# Mutating a minibinder against an Aeromicrobium DUF6318 domain-containing protein

The target is a DUF6318 domain-containing protein from Aeromicrobium.

Target sequence: MGTTTGVTMIRRLATAMAVTSLLLAGCSSSPSEEKPSPTATDSPTDAPPTMPELALDDSPAGAEAFVRHWIGVFNASARHGNQEWLGATSSPDCSPCSSYAREFKRLAAEGKSPTSDIWTLREDQLETFEDQSRIAVRAAVDVREGASTNSYLFVFYVGEEGPRRMLDITMEPQ

Starting binder: MSRRERRRAERRLRRLMRYMQRYIRRRYGEEAYRAASKLFHLALLYLASGDPGAAERRLRREYERFVRRLR

Computed backbone of the complex, before any changes:
Amino acid sequence: MGTTTGVTMIRRLATAMAVTSLLLAGCSSSPSEEKPSPTATDSPTDAPPTMPELALDDSPAGAEAFVRHWIGVFNASARHGNQEWLGATSSPDCSPCSSYAREFKRLAAEGKSPTSDIWTLREDQLETFEDQSRIAVRAAVDVREGASTNSYLFVFYVGEEGPRRMLDITMEPQ
Amino acid sequence: MSRRERRRAERRLRRLMRYMQRYIRRRYGEEAYRAASKLFHLALLYLASGDPGAAERRLRREYERFVRRLR
């Protein structure tokens, strides 16, 4: 029987190491409503992307489809300032996932959400493998960094049990 | 801040991130490097934030805290 869950919780609480806050004070005098949808062709993304059925499959193609889906949720969460969407597709123990979700909400409160995708998956460089008994997908990701875009190799650790969630994302050395 | 100044600050921050990656891996090994995933992602978040000067200070603080835990 036996997975022991309590230990993990203790580690996860270690740190709100992010201090964070930095505020531009200024101005909350905006109207309490966020702007309605952006101007563009009303994106059907007022809701998070829907997980495709393939992303639930126990195959390399399934894991890769989940990573693609997760990156879609990541970009949508960033644009909409929505912390819950990324959180729902991520393990509570995924520290990078939590940090991104928190920051997206904070940026939106400051009127600084991105207006376009910030991560773009390079579809021709996906490799699925097993690492430390977890399904891992190595992928090249183009990351928008202010005025430029740079490519990084990430390793996405994908959960096998339902609901499927991102467990961790590491960055390979360059 | 001008566009040129922003790009220069972004390059410095990127170099700082690469330095941190190499140092942690060389000095503390692959397992410590993988445990630093949050730190590297914070660097990417800060690069996207649009205020690279304040971002550099915050990243250095997080780096120092992380390394201190390794000792």
């Amino acid at each position: 029987m036996g997975t022991t869950t309590g230990v993990t919780m203790i580690r996860r609480l270690a740190t709100a190491m992010a201090v964070t806050s930095l505020l531009l004070a200024g101005c909350s005098s905006s109207p309490s409503e966020e702007k309605p949808s952006p101007t563009a062709t009303d994106s059907p993304t007022d809701a998070p992307p829907t997980m495709p059925e393939l992303a639930l499959d126990d195959s390399p193609a399934g894991a890769e489809a989940f990573v693609r889906h997760w990156i879609g949720v990541f970009n949508a969460s960033a644009r909409h300032g929505n912390q819950e969407w990324l959180g729902a597709t991520s393990s509570p123990d995924c520290s990078p996932c939590s940090s991104y979700a928190r920051e997206f909400k904070r940026l939106a409160a400051e009127g600084k959400s991105p207006t376009s995708d910030i991560w773009t998956l390079r579809e021709d460089q996906l490799e699925t493998f097993e690492d430390q008994s977890r399904i891992a997908v190595r992928a090249a990701v183009d990351v928008r960094e202010g005025a430029s875009t740079n490519s990084y190799l990430f390793v996405f650790y994908v959960g096998e049990e339902g609901p499927r969630r991102m467990l961790d994302i590491t960055m390979e050395p360059q | 801040m001008s566009r040129r100044e922003r790009r220069r600050a972004e390059r410095r921050l990127r170099r700082l991130m690469r330095y941190m990656q190499r140092y942690i891996r060389r000095r503390y090994g692959e397992e410590a490097y993988r445990a630093a995933s949050k730190l590297f992602h914070l660097a990417l978040l800060y690069l996207a934030s649009g205020d690279p000067g304040a971002a550099e200070r915050r990243l250095r603080r997080e780096y120092e805290r992380f390394v201190r835990r390794l000792r």

Every structure and every verdict on binding here comes from computation, with nothing measured.

## Round 1: arginine 14 to leucine

Q: Does changing the binder's arginine 14 to leucine improve predicted binding?

A: No, it is predicted to bind worse. Arg14, in the binder's first helix, forms a salt bridge with the target's Glu145. Leucine rests against the target's Tyr152 instead, which apparently does not repay the lost charge pairing. The starting binder remains the best design so far.

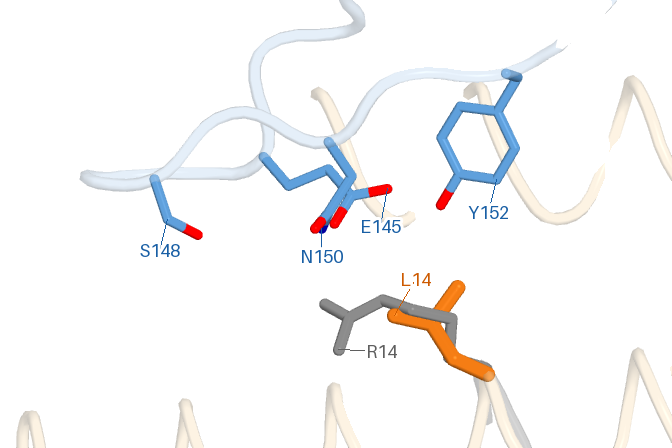
Arginine 14 to leucine near the target's Glu145 and Tyr152, with the old side chain gray, the new one orange and target residues blue. Dashes in these pictures mark polar contacts in a single prediction; a bond that most other predictions lack is treated as absent in the text.

## Round 2: histidine 41 to phenylalanine and leucine 44 to glutamine

Q: True or false: histidine 41 to phenylalanine, together with leucine 44 to glutamine, would boost predicted affinity.

A: True, predicted affinity goes up. Both sit in the second helix. His41 lies against the target's Pro96, Tyr100, Trp119, Phe154 and Ile169, a largely nonpolar pocket that plausibly prefers phenylalanine. Phe41 gives up histidine's side-chain hydrogen bonds but keeps that packing and adds Thr170 and Met171.

Leu44 touches the target's Tyr152, Phe154 and Met171, whereas Gln44 meets Val143 and hydrogen-bonds to Glu145. Neither mutation can be credited alone, and both carry forward.

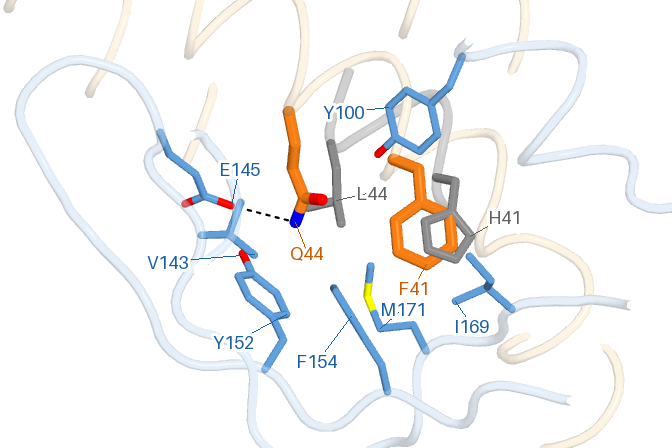
Histidine 41 to phenylalanine and leucine 44 to glutamine, with the target's Tyr100, Glu145, Phe154 and Met171.

## Round 3: leucine 45 to asparagine

Q: Is leucine 45 to asparagine expected to enhance or reduce affinity?

A: It is expected to reduce it sharply. Leu45, in the second helix, nestles against the target's Tyr100, Phe104 and Leu107. With asparagine, the binder cannot be placed with confidence, probably because a small polar amide suits this greasy patch poorly. Leucine stays.

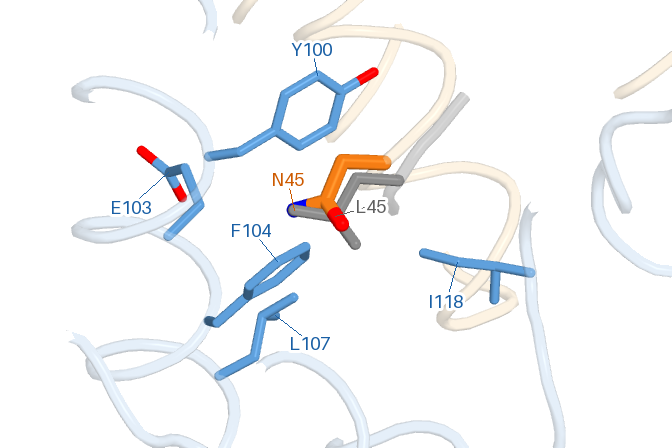
Leucine 45 to asparagine, with the target's Tyr100, Phe104 and Leu107.

## Round 4: phenylalanine 40 to leucine

Q: Does phenylalanine 40 to leucine make the modelled binding tighter?

A: No, it becomes much weaker, so phenylalanine stays. Both side chains touch the target's Met171 from the second helix, but the binder's Tyr33 loses the target's Glu172, and its Ser37 loses a hydrogen bond to Met171's backbone. The larger ring may help seat this stretch.

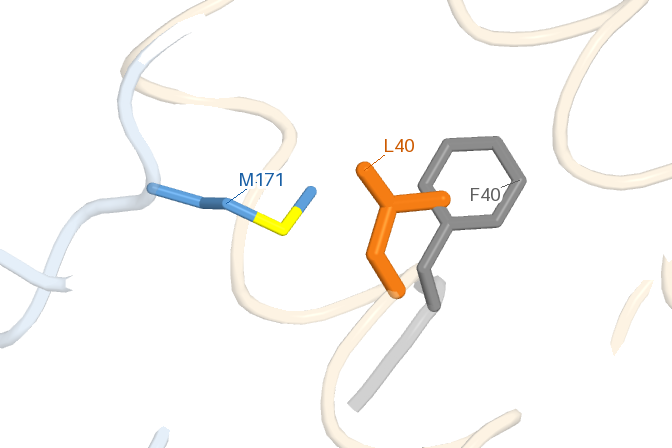
Phenylalanine 40 to leucine, beside the target's Met171.

## Round 5: leucine 47 to isoleucine

Q: True or false: leucine 47 to isoleucine would raise computed affinity.

A: False; computed affinity falls steeply, and leucine is kept. Either residue touches the target's Glu145, but isoleucine loses a backbone-to-backbone hydrogen bond with Gly146, and the binder's Ala48 leaves the target's Ile118. Branching close to the backbone may disturb the fit late in the second helix.

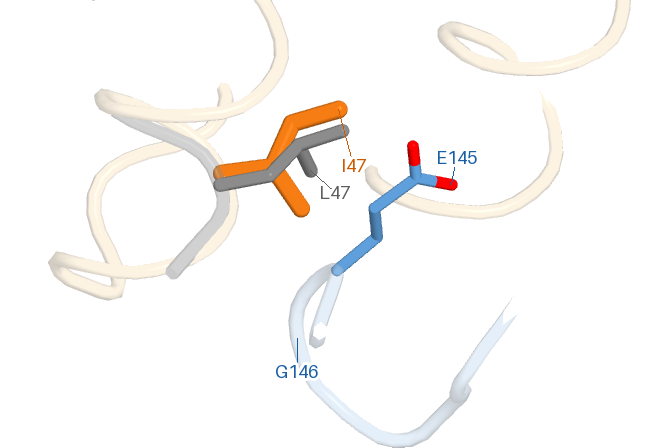
Leucine 47 to isoleucine, with the target's Glu145 and Gly146.

## Round 6: arginine 34 to leucine

Q: Should we expect arginine 34 to leucine to strengthen or weaken binding?

A: It is expected to weaken it greatly, and is dropped. Arg34, early in the second helix, only grazes the target's Thr170, Met171 and Glu172; leucine just brushes Met171. Farther away, the binder's Gln44 loses its hold on the target's Glu145. The faint local contacts explain little.

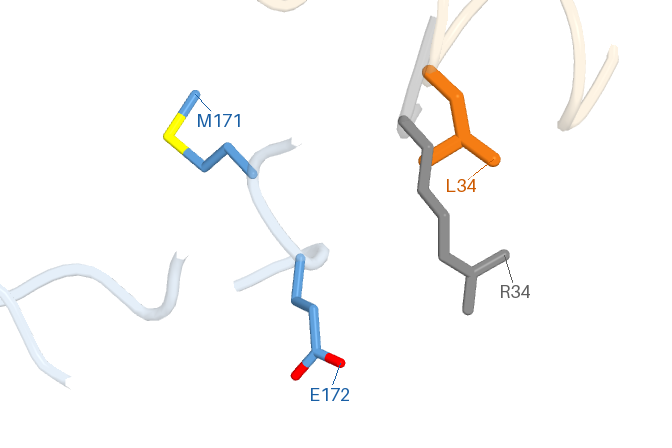
Arginine 34 to leucine, near the target's Met171 and Glu172.

## Round 7: arginine 34 to glutamine

Q: Does arginine 34 to glutamine help the predicted binding?

A: No, the prediction is far worse. Glutamine settles against the target's Thr170, which arginine only skims, so lost contact is no explanation. Both replacements remove a positive charge near the target's Glu172, which may matter more than polarity alone. Arginine stays.

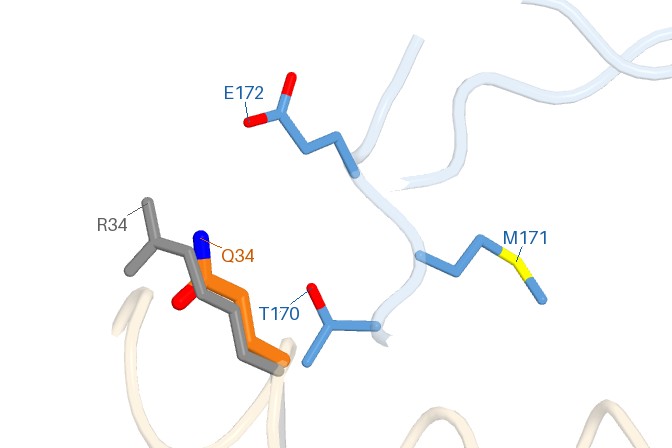
Arginine 34 to glutamine near the target's Thr170, Met171 and Glu172, with the old binder laid onto the new pose.

## Round 8: leucine 42 to isoleucine

Q: True or false: leucine 42 to isoleucine would increase modelled affinity.

A: True, modelled affinity rises substantially. This second-helix position shifts its contact from the target's Ser99 to Glu103. In the binder's first helix, Arg14 gains the target's Ser148, while Met17 touches Glu145 and Arg18 forms a salt bridge with it. Some contacts of the binder's Ser37 and Lys38 disappear. The new shape may reseat the whole binder, and Ile42 joins the best design so far.

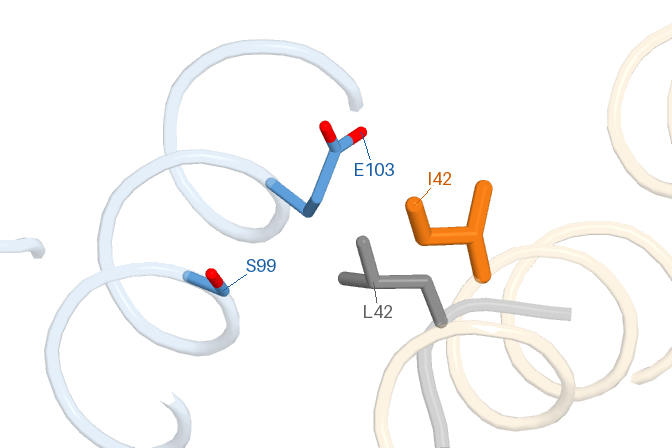
Leucine 42 to isoleucine, with the target's Ser99 and Glu103.

## Round 9: lysine 38 to alanine

Q: Is lysine 38 to alanine expected to be affinity-enhancing or affinity-reducing?

A: Expected to be strongly reducing, so lysine remains. From the second helix, Lys38 hydrogen-bonds to the target's Ser95 and leans on Ser99. Alanine touches only Pro96, and probably lacks the reach and polar tip these serines favor.

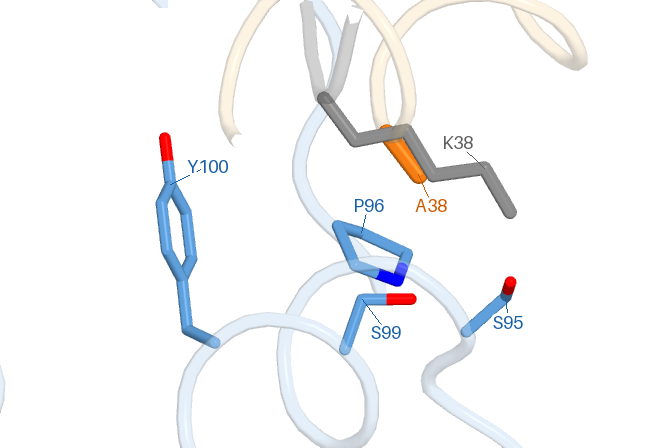
Lysine 38 to alanine, with the target's Ser95, Pro96 and Ser99.

## Round 10: serine 37 to arginine

Q: Does serine 37 to arginine give a better predicted binder?

A: No, predicted binding is much worse, and serine stays. Ser37, in the second helix, sits against the target's Met171. Arginine instead touches Pro96, forms a salt bridge with Asp168 and hydrogen-bonds to Ile169's backbone. However, the binder's Arg14 and Met17 lose contacts around the target's Glu145, suggesting that the extra bulk unsettles the fit elsewhere.

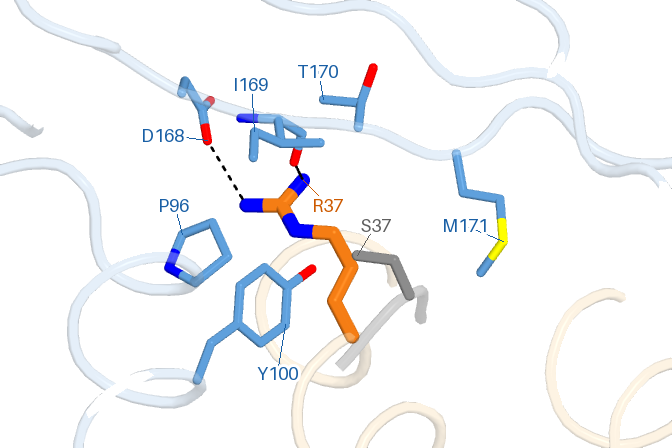
Serine 37 to arginine, with the target's Pro96, Asp168, Ile169 and Met171.

## Round 11: leucine 45 to isoleucine

Q: True or false: leucine 45 to isoleucine would lift predicted affinity.

A: False; predicted affinity stays about level. Leu45 now touches the target's Glu103, Phe104, Leu107 and Pro114. Isoleucine touches Tyr100 and Phe104, while the binder's Tyr46 and Ser49 pick up Glu103 and Leu107, respectively. Set beside asparagine, this suggests that nonpolar character matters more here than exact shape. Leucine is retained.

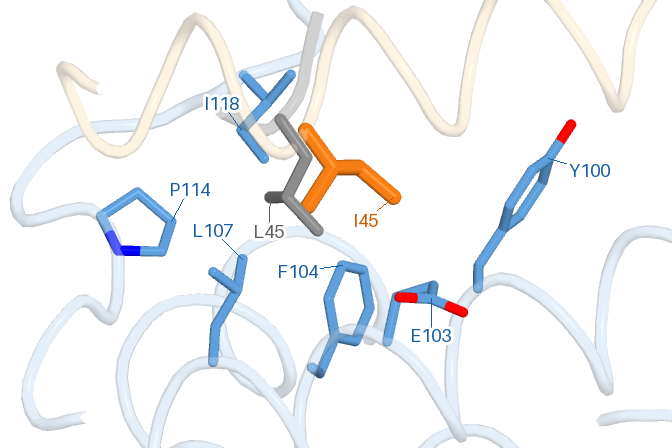
Leucine 45 to isoleucine, with the target's Tyr100, Glu103, Phe104 and Leu107.

## Round 12: arginine 18 to glutamine

Q: Is arginine 18 to glutamine expected to raise or lower affinity?

A: It is expected to lower it markedly, and is set aside. Arg18, in the first helix, forms a salt bridge with the target's Glu145 and a hydrogen bond with Tyr152. Glutamine makes no lasting contact, presumably because it is shorter and uncharged.

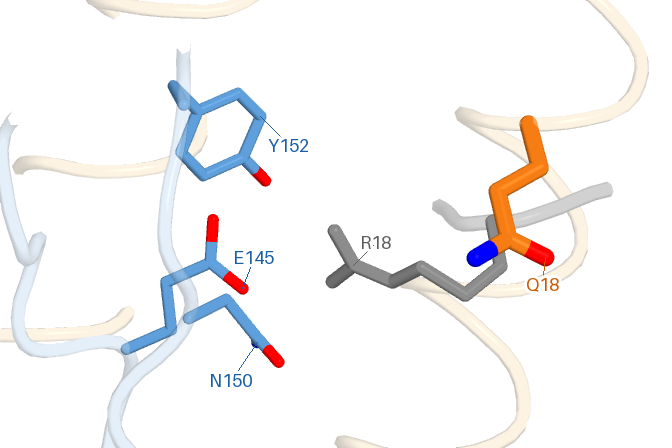
Arginine 18 to glutamine, with the target's Glu145 and Tyr152.

## Round 13: arginine 34 to leucine, with Ile42 present

Q: Does arginine 34 to leucine improve modelled binding now that the binder carries Ile42?

A: No, modelled binding again drops sharply. Arg34 now shares a backbone-to-backbone hydrogen bond with the target's Met171, whereas leucine only skims Thr170 through Pro173. Arginine stays, and its advantage in both settings fits a preference for positive charge here.

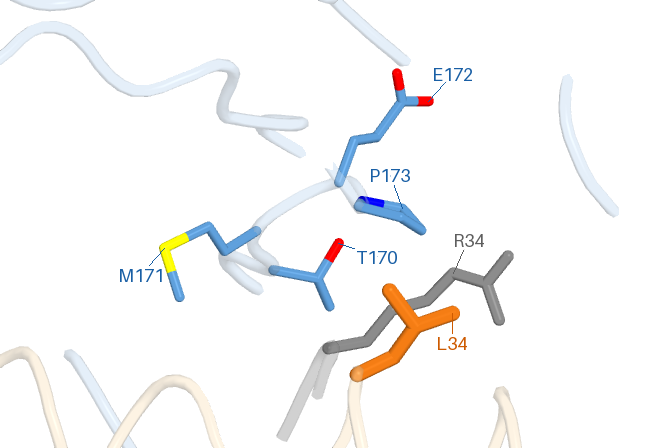
Arginine 34 to leucine, beside the target's Thr170 through Pro173.

## Round 14: alanine 36 to phenylalanine

Q: True or false: alanine 36 to phenylalanine would boost computed affinity.

A: False; computed affinity goes far down. Ala36, in the second helix, lightly touches the target's Met171. Phenylalanine finds no stable contact with the target, and the binder shifts position. The ring may be too bulky to accommodate, so alanine remains.

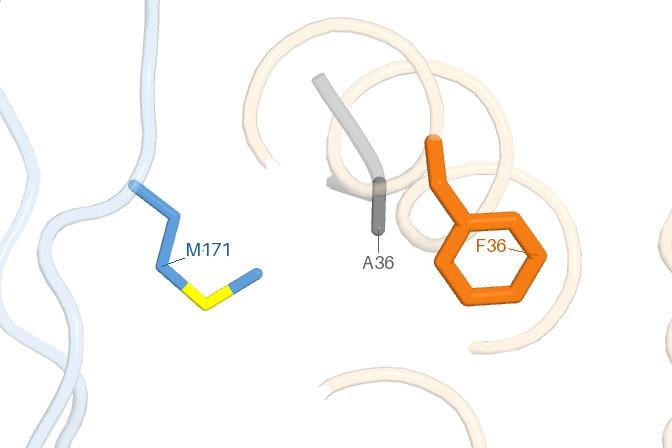
Alanine 36 to phenylalanine, near the target's Met171.

## Round 15: arginine 25 to methionine

Q: Is arginine 25 to methionine expected to enhance or reduce binding?

A: It is expected to reduce it, and arginine is kept. Both residues lie against the target's Pro173 from the first helix, so local packing offers no explanation. Along that helix, the binder's Met17 and Arg18 lose the target's Glu145, which may contribute.

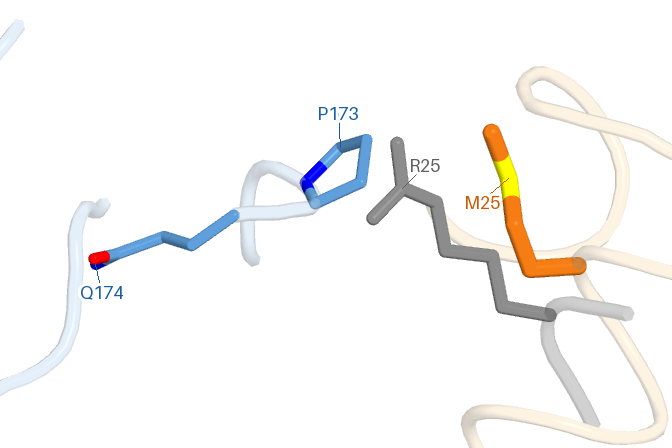
Arginine 25 to methionine, with the target's Pro173 and Gln174.

## Round 16: serine 49 to valine

Q: Does serine 49 to valine tighten the predicted binding?

A: Yes, predicted binding goes up, and valine carries forward. Ser49, at the end of the second helix, touches the target's Lys112. Valine meets Leu107 and Pro114, plausibly extending the nonpolar patch beside the binder's Leu45, and the binder's Ser37 regains its hydrogen bond to the backbone of the target's Met171.

Arg18's salt bridge disappears here too, so losing it cannot by itself dictate an outcome.

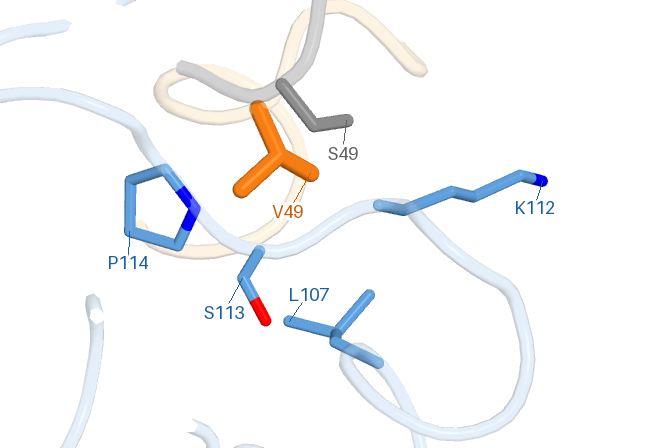
Serine 49 to valine, with the target's Leu107, Lys112 and Pro114.

## Round 17: tyrosine 33 to alanine

Q: True or false: tyrosine 33 to alanine would improve modelled affinity.

A: False; modelled affinity goes down, so tyrosine stays. Early in the second helix, Tyr33 covers the target's Glu172 and Pro173. Alanine hardly reaches Pro173, and the binder's Arg34, Lys38 and Phe40 also lose contacts. The ring probably steadies this edge of the interface.

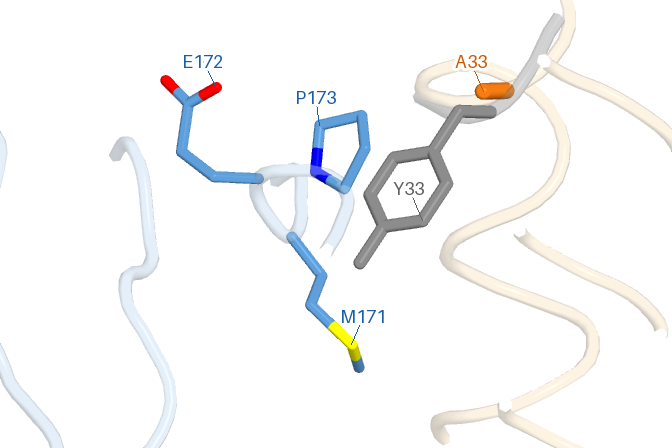
Tyrosine 33 to alanine, with the target's Met171, Glu172 and Pro173.

## What this target wants from a binder

The best design overall comes from round 16 and carries Phe41, Ile42, Gln44 and Val49. It is predicted to bind far better than the starting binder, with a confidently modelled interface.

Final binder: MSRRERRRAERRLRRLMRYMQRYIRRRYGEEAYRAASKLFFIAQLYLAVGDPGAAERRLRREYERFVRRLR

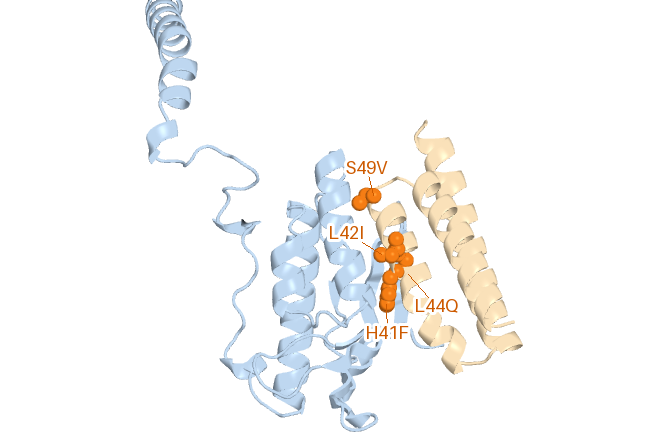
The final complex, with the target pale blue, the binder pale orange and side chains that differ from the start as orange spheres.

The predictions favor an interface carried mainly by the binder's second helix. Phe41 fills the pocket around the target's Tyr100, Trp119 and Phe154, and Gln44, tested only alongside it, hydrogen-bonds to Glu145. Leucine or isoleucine at binder position 45 and valine at 49 suit the nonpolar surface around the target's Phe104 and Leu107. Shape matters nearby, with isoleucine preferred at 42 but leucine at 47.

Around that core, the predictions favor aromatic rings at binder positions 33 and 40, against the target's Met171 to Pro173, and small residues at 36 and 37. They also favor long, positive side chains: Lys38 by the target's Ser95, Arg34 by Glu172, Arg25 by Pro173, and Arg14 and Arg18 toward Glu145. They argue against removing those charges, trimming the rings, adding bulk at 36 or 37, or putting a small polar residue at 45.